# A nanobody against a helical surface of a Flavobacterium integrase domain

The surface this nanobody covers is helical, with leucine and aromatic side chains lying among charged and polar ones. It belongs to an integrase SAM-like N-terminal domain-containing protein from Flavobacterium.

Target sequence: MENARTQGIQRNKLLRYRAVLETYLFYKTDDIPFTVVWRKYVYPKHFISKGTLYNIINTPINKQLKEIDNQISLFD

Starting nanobody: QVQLQESGGGLVQPGGSLRLSCAASGTDVDDSVLGWYRQAPGKERELVASIGFSGSTRYAESVEGRFTISRDNVKNTLYLQMNSLKPEDTAMYYCRDRDNGSWGQGTQVTVSS

This is the structural model for those sequences.
Amino acid sequence: MENARTQGIQRNKLLRYRAVLETYLFYKTDDIPFTVVWRKYVYPKHFISKGTLYNIINTPINKQLKEIDNQISLFD
Amino acid sequence: QVQLQESGGGLVQPGGSLRLSCAASGTDVDDSVLGWYRQAPGKERELVASIGFSGSTRYAESVEGRFTISRDNVKNTLYLQMNSLKPEDTAMYYCRDRDNGSWGQGTQVTVSS
């Protein structure tokens, strides 16, 4: 019960992070600094800190989501 | 590691259509934010269309309403459907992972008047 609840909380967090990452990658170019992308495009849409965005772009979100989904499937 | 191979370019009359393909290996097309770029002679490369993890799309103003980006997760392939082609669309077209992929050879699209 606690493990299933914890996995659900982590999964929802990763889905939110994935949406943020999508926004970042849509606007990120070699010519635009990270801070500008965050200020102009990420913060107004997702309301996350610059530090959280930095952590998001360094997280293997899709890999972690697949690992959680595989674990949930084993316990259905 | 990630490799993307473009195909489907050619010569077409104004108002015509082409469908470009981008076969992927080393990544799944639905695990990447992918884009189509183009470069005309003497110009810089420009982003034409992109597709996100969710399937959300964005287009350059010059192609919106005429081009459609899509993907097929089974074939692991990205597509660009180009309709109502204009001479200004003449360029080498490339697909690329938005998170810094290498540039391939591209596929030439020529719209002759």

Numbering runs sequentially along each chain, following no antibody scheme. Every structure here, and every gain, loss or tie, is computed rather than measured.

At the outset, the binder's CDR2 loop lays Phe53 against target Arg18, Leu21, Glu22 and Leu25. In CDR1, Val33 meets target Leu25 and Phe26, while Asp28 and Asp31 form salt bridges with target Lys66. CDR3 contributes Arg98 and Asp99 around target Leu25. This is the first working design.

## Step 1

The Asp28Phe+Ser56Thr+Asp99Leu form is predicted to perform far worse than the working design. It removes the charge that pairs with target Lys66 and alters the side chains resting on target Phe26 and Leu25. No reliable pose emerges, so the cause remains open.

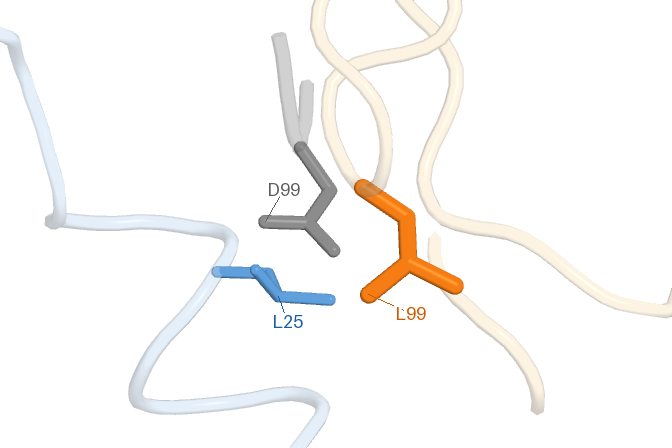
Asp99Leu overlaid on the earlier pose beside target Leu25, with the old side chain gray, the new one orange and the target blue. In every panel, a dashed line is a polar contact in that particular model; the text counts only contacts that most of the models share.

## Step 2

With Val33Tyr+Arg58Lys+Arg98Glu, the nanobody is predicted to bind more tightly, and this becomes the working design. The pose shifts: Tyr33 lies against target Glu22 and Leu25, and Lys58 gives up target Tyr27 but hydrogen-bonds to the backbone of target Phe26. Binder Ser56 gains a hydrogen bond to target Glu22.

Glu98 lacks the arginine's hydrogen bonds to the target backbone. The salt bridges to target Lys66 also disappear, as does binder Ser50's contact with target Phe26. The new arrangement apparently outweighs these losses, though no single substitution can take the credit.

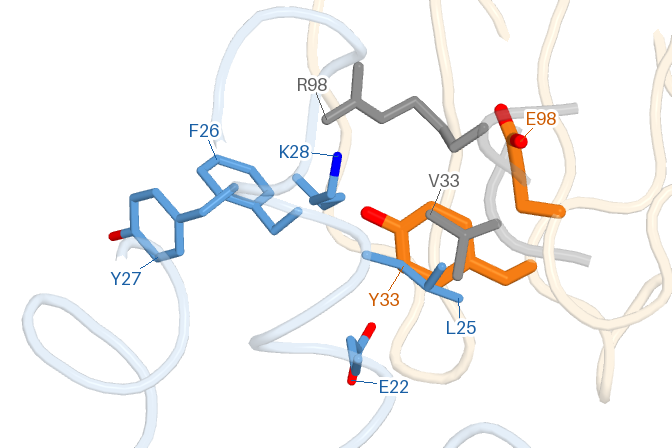
Val33Tyr+Arg98Glu near target Glu22, Leu25, Phe26, Tyr27 and Lys28.

## Step 3

With Asp31Val+Gly52Ala+Phe53Glu, the binder is expected to hold the target far less firmly, and its placement becomes uncertain. Glu53 replaces a well-packed ring with a negative charge near target Glu22, a plausible source of repulsion.

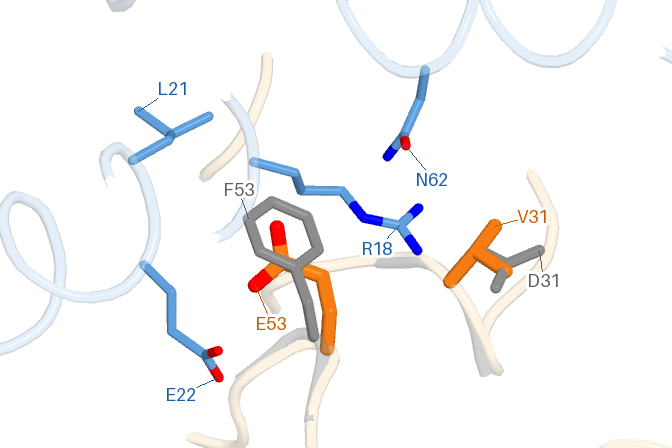
Asp31Val+Phe53Glu overlaid on the earlier pose, with target Arg18, Leu21, Glu22 and Asn62.

## Step 4

For Gly52Ser+Ser54Ala+Gly55Pro, predicted affinity declines sharply, with no dependable pose. Alanine lacks the hydroxyl that Ser54 offers target Glu22, and replacing both glycines may distort the CDR2 turn.

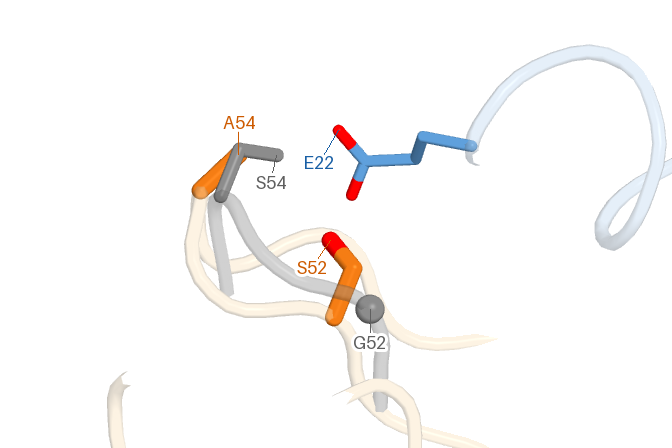
Gly52Ser+Ser54Ala overlaid on the earlier pose beside target Glu22.

## Step 5

The Asp28Leu+Phe53Leu+Asp99Leu form performs far worse in the prediction and cannot be placed reliably. Both aspartates only graze the target in the working design, so suspicion falls on position 53, where leucine may not reproduce the ring's broad contact.

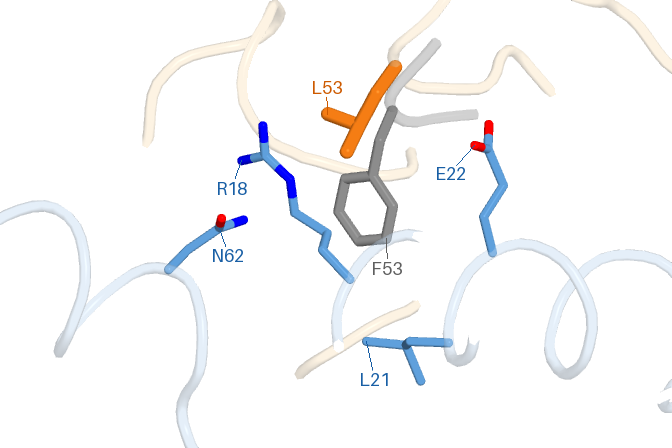
Phe53Leu overlaid on the earlier pose, with target Arg18, Leu21 and Glu22.

## Step 6

Carrying Tyr33Phe+Ser56Ile, the nanobody is predicted to bind more tightly, and both substitutions are kept. Phe33 adds target Phe26 to its contacts. Ile56 trades a hydrogen bond to target Glu22 for packing against that residue and target Phe26, while binder Phe53 regains target Leu25. Together they seem to cover the nonpolar patch more completely.

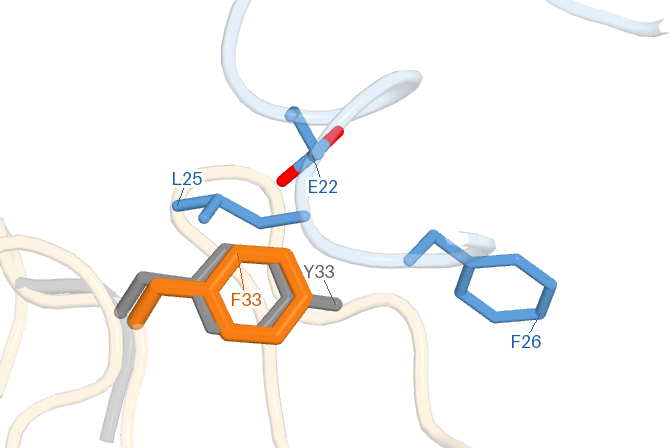
Tyr33Phe beside target Glu22, Leu25 and Phe26.

## Step 7

With Asp28Glu+Asp99Val, the binder is expected to hold the target about as firmly, and the working design stands. Position 28 has no lasting contact before or after, and position 99 only brushes target Leu21 and Leu25 either way.

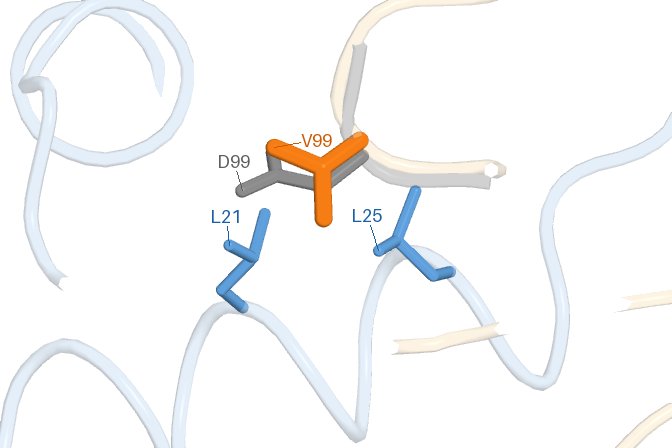
Asp99Val near target Leu21 and Leu25.

## Step 8

For Ser32Ala+Phe33Tyr, computed affinity falls steeply. Tyr33 loses the contact with target Phe26, while Ala32 just reaches target Asn62. The added hydroxyl may fit this patch poorly, consistent with step 6. However, tyrosine was part of the gain in step 2, and an effect of Ala32 cannot be excluded.

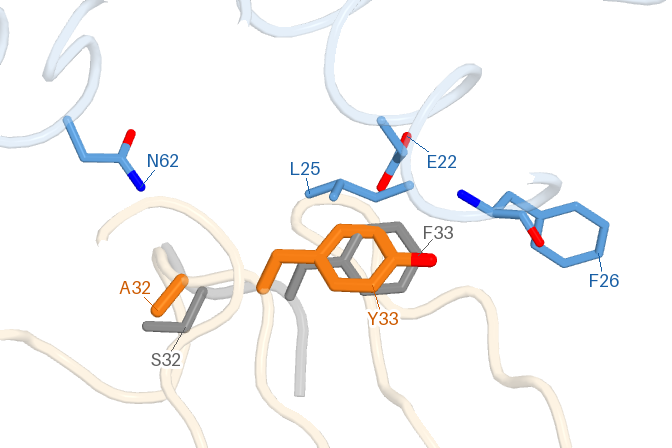
Ser32Ala+Phe33Tyr with target Glu22, Leu25, Phe26 and Asn62.

## Step 9

The Asp30Lys+Asp99Val+Asn100Ser form is predicted to perform better and becomes the working design. Positions 30 in CDR1 and 100 in CDR3 make no persistent target contact, and Val99 skims target Leu21 and Leu25 as the aspartate does. These contacts do not explain the gain.

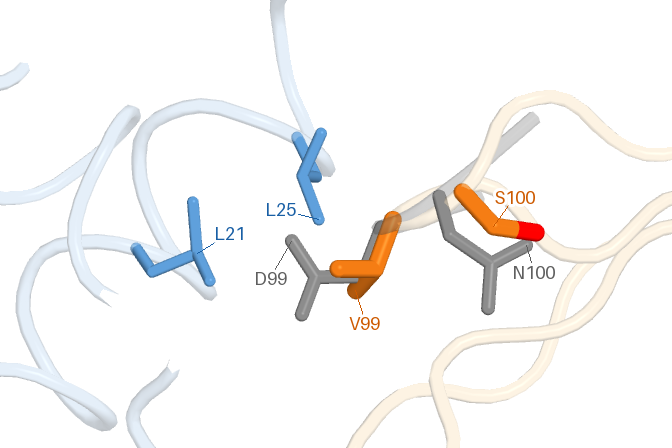
Asp99Val+Asn100Ser with target Leu21 and Leu25.

## Step 10

Carrying Gly52Asp+Phe53Leu+Ser54Ile, the nanobody is predicted to bind far more loosely, in no well-defined orientation. CDR2 loses its aromatic ring and the hydroxyl directed at target Glu22, and gains an acid that may repel the same glutamate.

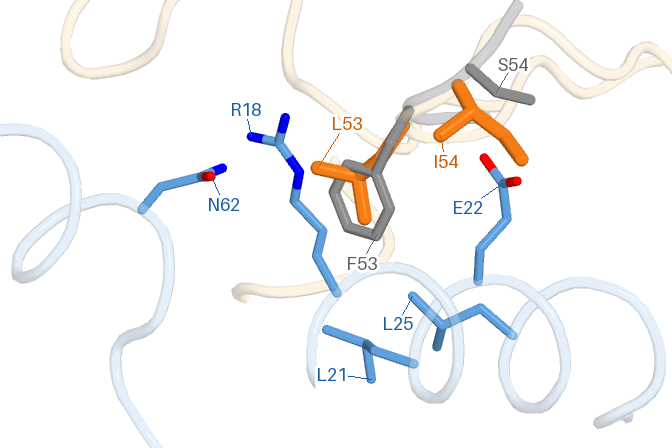
Phe53Leu+Ser54Ile overlaid on the earlier pose, with target Arg18, Leu21, Glu22 and Leu25.

## Step 11

With Asp28Ser+Phe33Arg+Gly52Tyr, the modelled hold is far weaker and the pose unreliable. In the working design, Asp28 again pairs with target Lys66, a salt bridge serine cannot make. Arg33 would bring charge onto the nonpolar patch, and Tyr52 may crowd the turn.

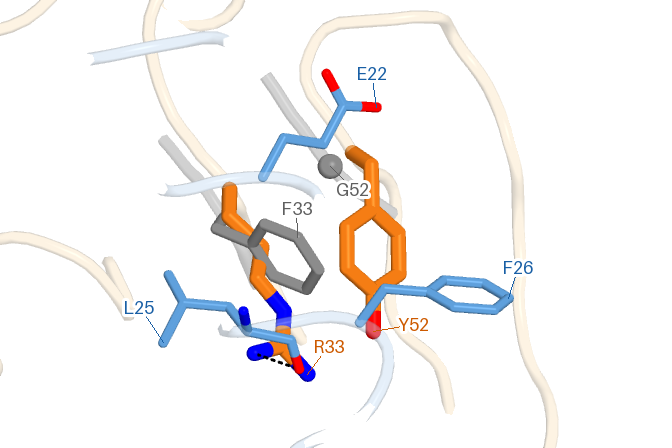
Phe33Arg+Gly52Tyr with target Glu22, Leu25 and Phe26.

## Step 12

For Asp31Glu+Lys58Met, predicted affinity drops sharply, and no convincing complex forms. Binder Asp31 now makes a salt bridge with target Arg18 and a backbone hydrogen bond to target Asn62. Glutamate keeps the charge but may be too long, while Met58 lacks an amine to offer the backbone of target Phe26.

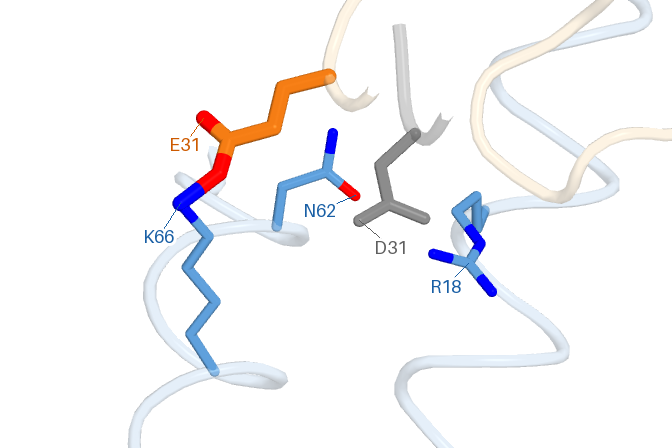
Asp31Glu with target Arg18, Asn62 and Lys66.

## Step 13

The Phe33Leu+Phe53Ile form is predicted to perform far worse, without a settled pose. The original rings together span target Arg18, Leu21, Glu22, Leu25 and Phe26. Both replacements are nonpolar but smaller and branched, suggesting that size and shape matter beyond hydrophobicity.

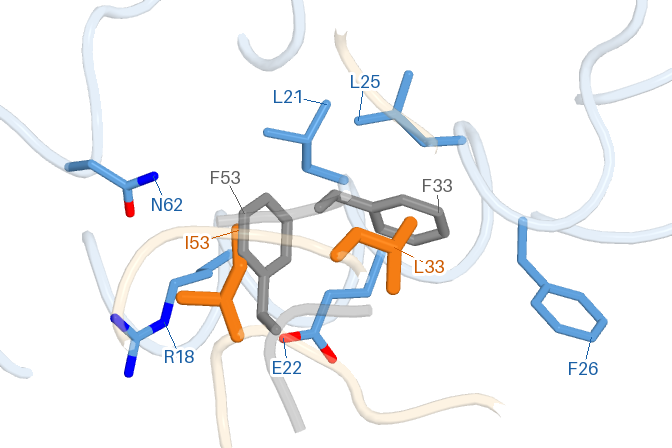
Phe33Leu+Phe53Ile with target Arg18, Leu21, Glu22, Leu25 and Phe26.

## Step 14

With Phe33Val+Ile56Ser+Lys58Arg, which restores the starting residues at these positions, the nanobody is predicted to bind more loosely. Positions 33 and 56 lose their packing against target Glu22, and binder Phe53 leaves target Leu25. Renewed contacts of Arg58 with target Tyr27 and Ser50 with target Phe26 apparently do not compensate.

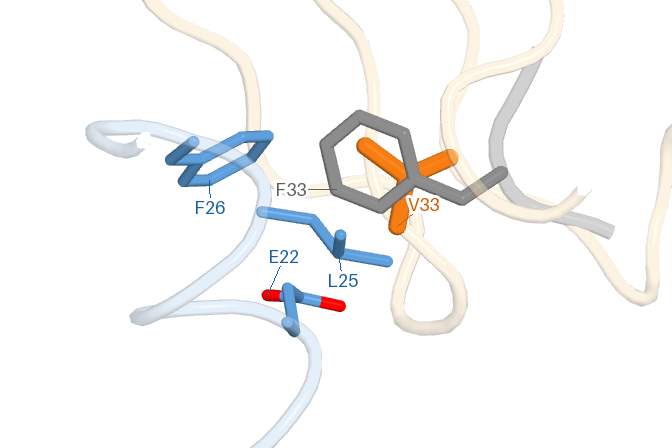
Phe33Val beside target Glu22, Leu25 and Phe26.

## Step 15

With Asp28Asn+Phe53His, the binder is expected to hold the target far less firmly, and its position is unresolved. Asn28 lacks the charge that pairs with target Lys66. Histidine keeps a ring at 53, but a smaller, more polar one that may suit the target's leucines poorly.

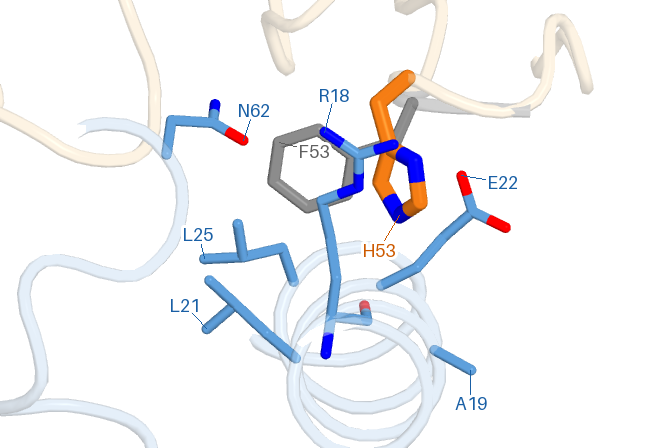
Phe53His overlaid on the earlier pose, with target Arg18, Leu21, Glu22 and Leu25.

## Step 16

For Asp28Tyr+Asp31Thr+Phe53Lys, computed affinity declines greatly, leaving no trustworthy pose. The acidic partners of target Lys66 and Arg18 are both gone. Lys53 might in principle pair with target Glu22, but it offers no flat packing surface and would also lie near the positive target Arg18.

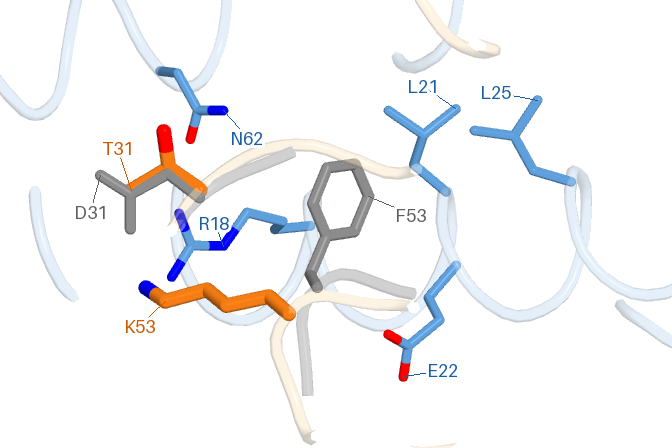
Asp31Thr+Phe53Lys overlaid on the earlier pose, with target Arg18, Glu22, Leu25 and Asn62.

## Step 17

The Phe53Trp+Thr57Tyr+Lys58Tyr form is predicted to perform far worse. Yet Trp53 keeps the phenylalanine's contacts and adds a hydrogen bond to the backbone of target Arg18. Position 57 remains marginal, while Tyr58 rests on target Phe26 without the lysine's hydrogen bond. That loss or the added bulk may matter, but the contacts hardly explain so large a decline.

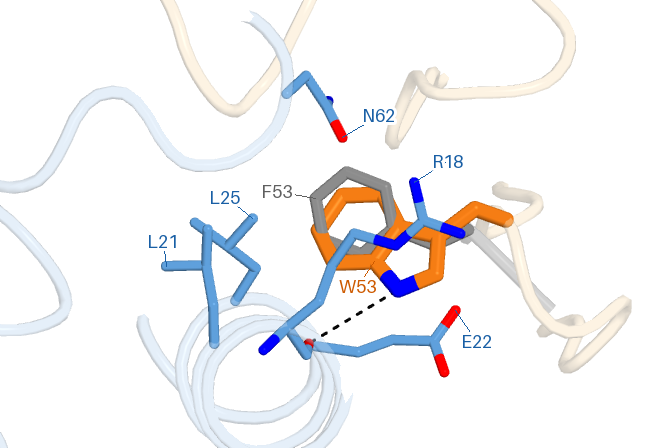
Phe53Trp beside target Arg18, Leu21, Glu22 and Leu25.

## Step 18

Carrying Asp31Asn+Phe33Tyr+Ser54Leu, the nanobody is predicted to bind far more loosely. Asn31 loses the salt bridge to target Arg18, and Tyr33 exchanges packing on target Phe26 for a hydrogen bond to its backbone. At target Glu22, Leu54 replaces a side-chain hydrogen bond with packing, and binder Ile56 loses contact. The new interactions seem poor substitutes for the old.

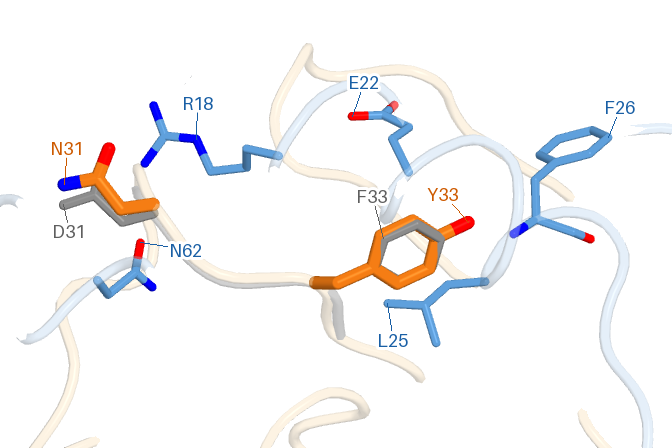
Asp31Asn+Phe33Tyr with target Arg18, Glu22, Leu25, Phe26 and Asn62.

## Step 19

With Phe53Lys+Ile56Val+Lys58Ala, the modelled hold is far weaker, and no clear binding mode remains. The ring at 53 gives way to a charge, and both shortened side chains probably cover target Phe26 less well.

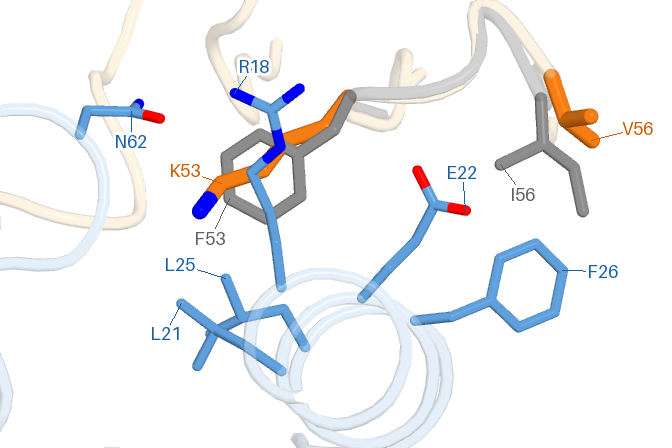
Phe53Lys+Ile56Val overlaid on the earlier pose, with target Arg18, Glu22, Leu25 and Phe26.

## What this surface asks of a binder

The best design is that of step 9, which differs from the start by Asp30Lys+Val33Phe+Ser56Ile+Arg58Lys+Arg98Glu+Asp99Val+Asn100Ser. It is predicted to bind far better than the starting nanobody, through a confidently modelled interface.

Final nanobody: QVQLQESGGGLVQPGGSLRLSCAASGTDVKDSFLGWYRQAPGKERELVASIGFSGITKYAESVEGRFTISRDNVKNTLYLQMNSLKPEDTAMYYCRDEVSGSWGQGTQVTVSS

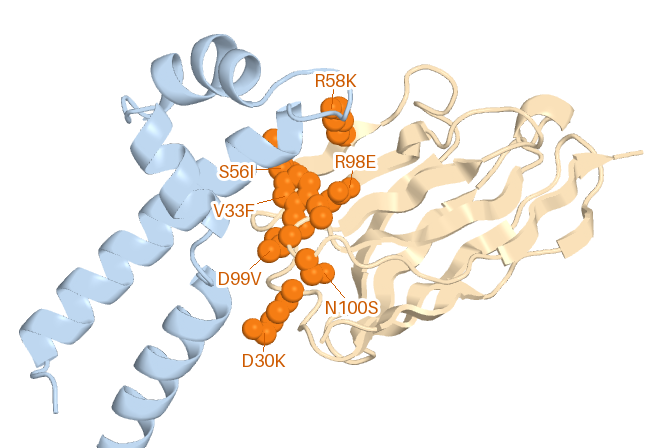
The final complex, with the target pale blue, the binder pale orange and side chains that differ from the start as orange spheres.

The predictions favor phenylalanines at binder positions 33 and 53, joined by Ile56, covering the target helix from Arg18 to Phe26. Around this core they favor specific polar partners: Ser54 for target Glu22, Lys58 for the backbone of target Phe26, and Asp31 for target Arg18 and Asn62. The salt bridge from binder Asp28 to target Lys66 comes and goes, and CDR3 accepts several changes while contributing little direct contact.

The predictions disfavor variants that replace binder Phe53, even with another ring, enlarge Gly52, alter Asp31 or remove the hydroxyl of Ser54. Because substitutions always arrive in groups, each preference is an inference. Together they point to close aromatic packing at the center, a compact CDR2 turn and well-matched polar groups at the rim.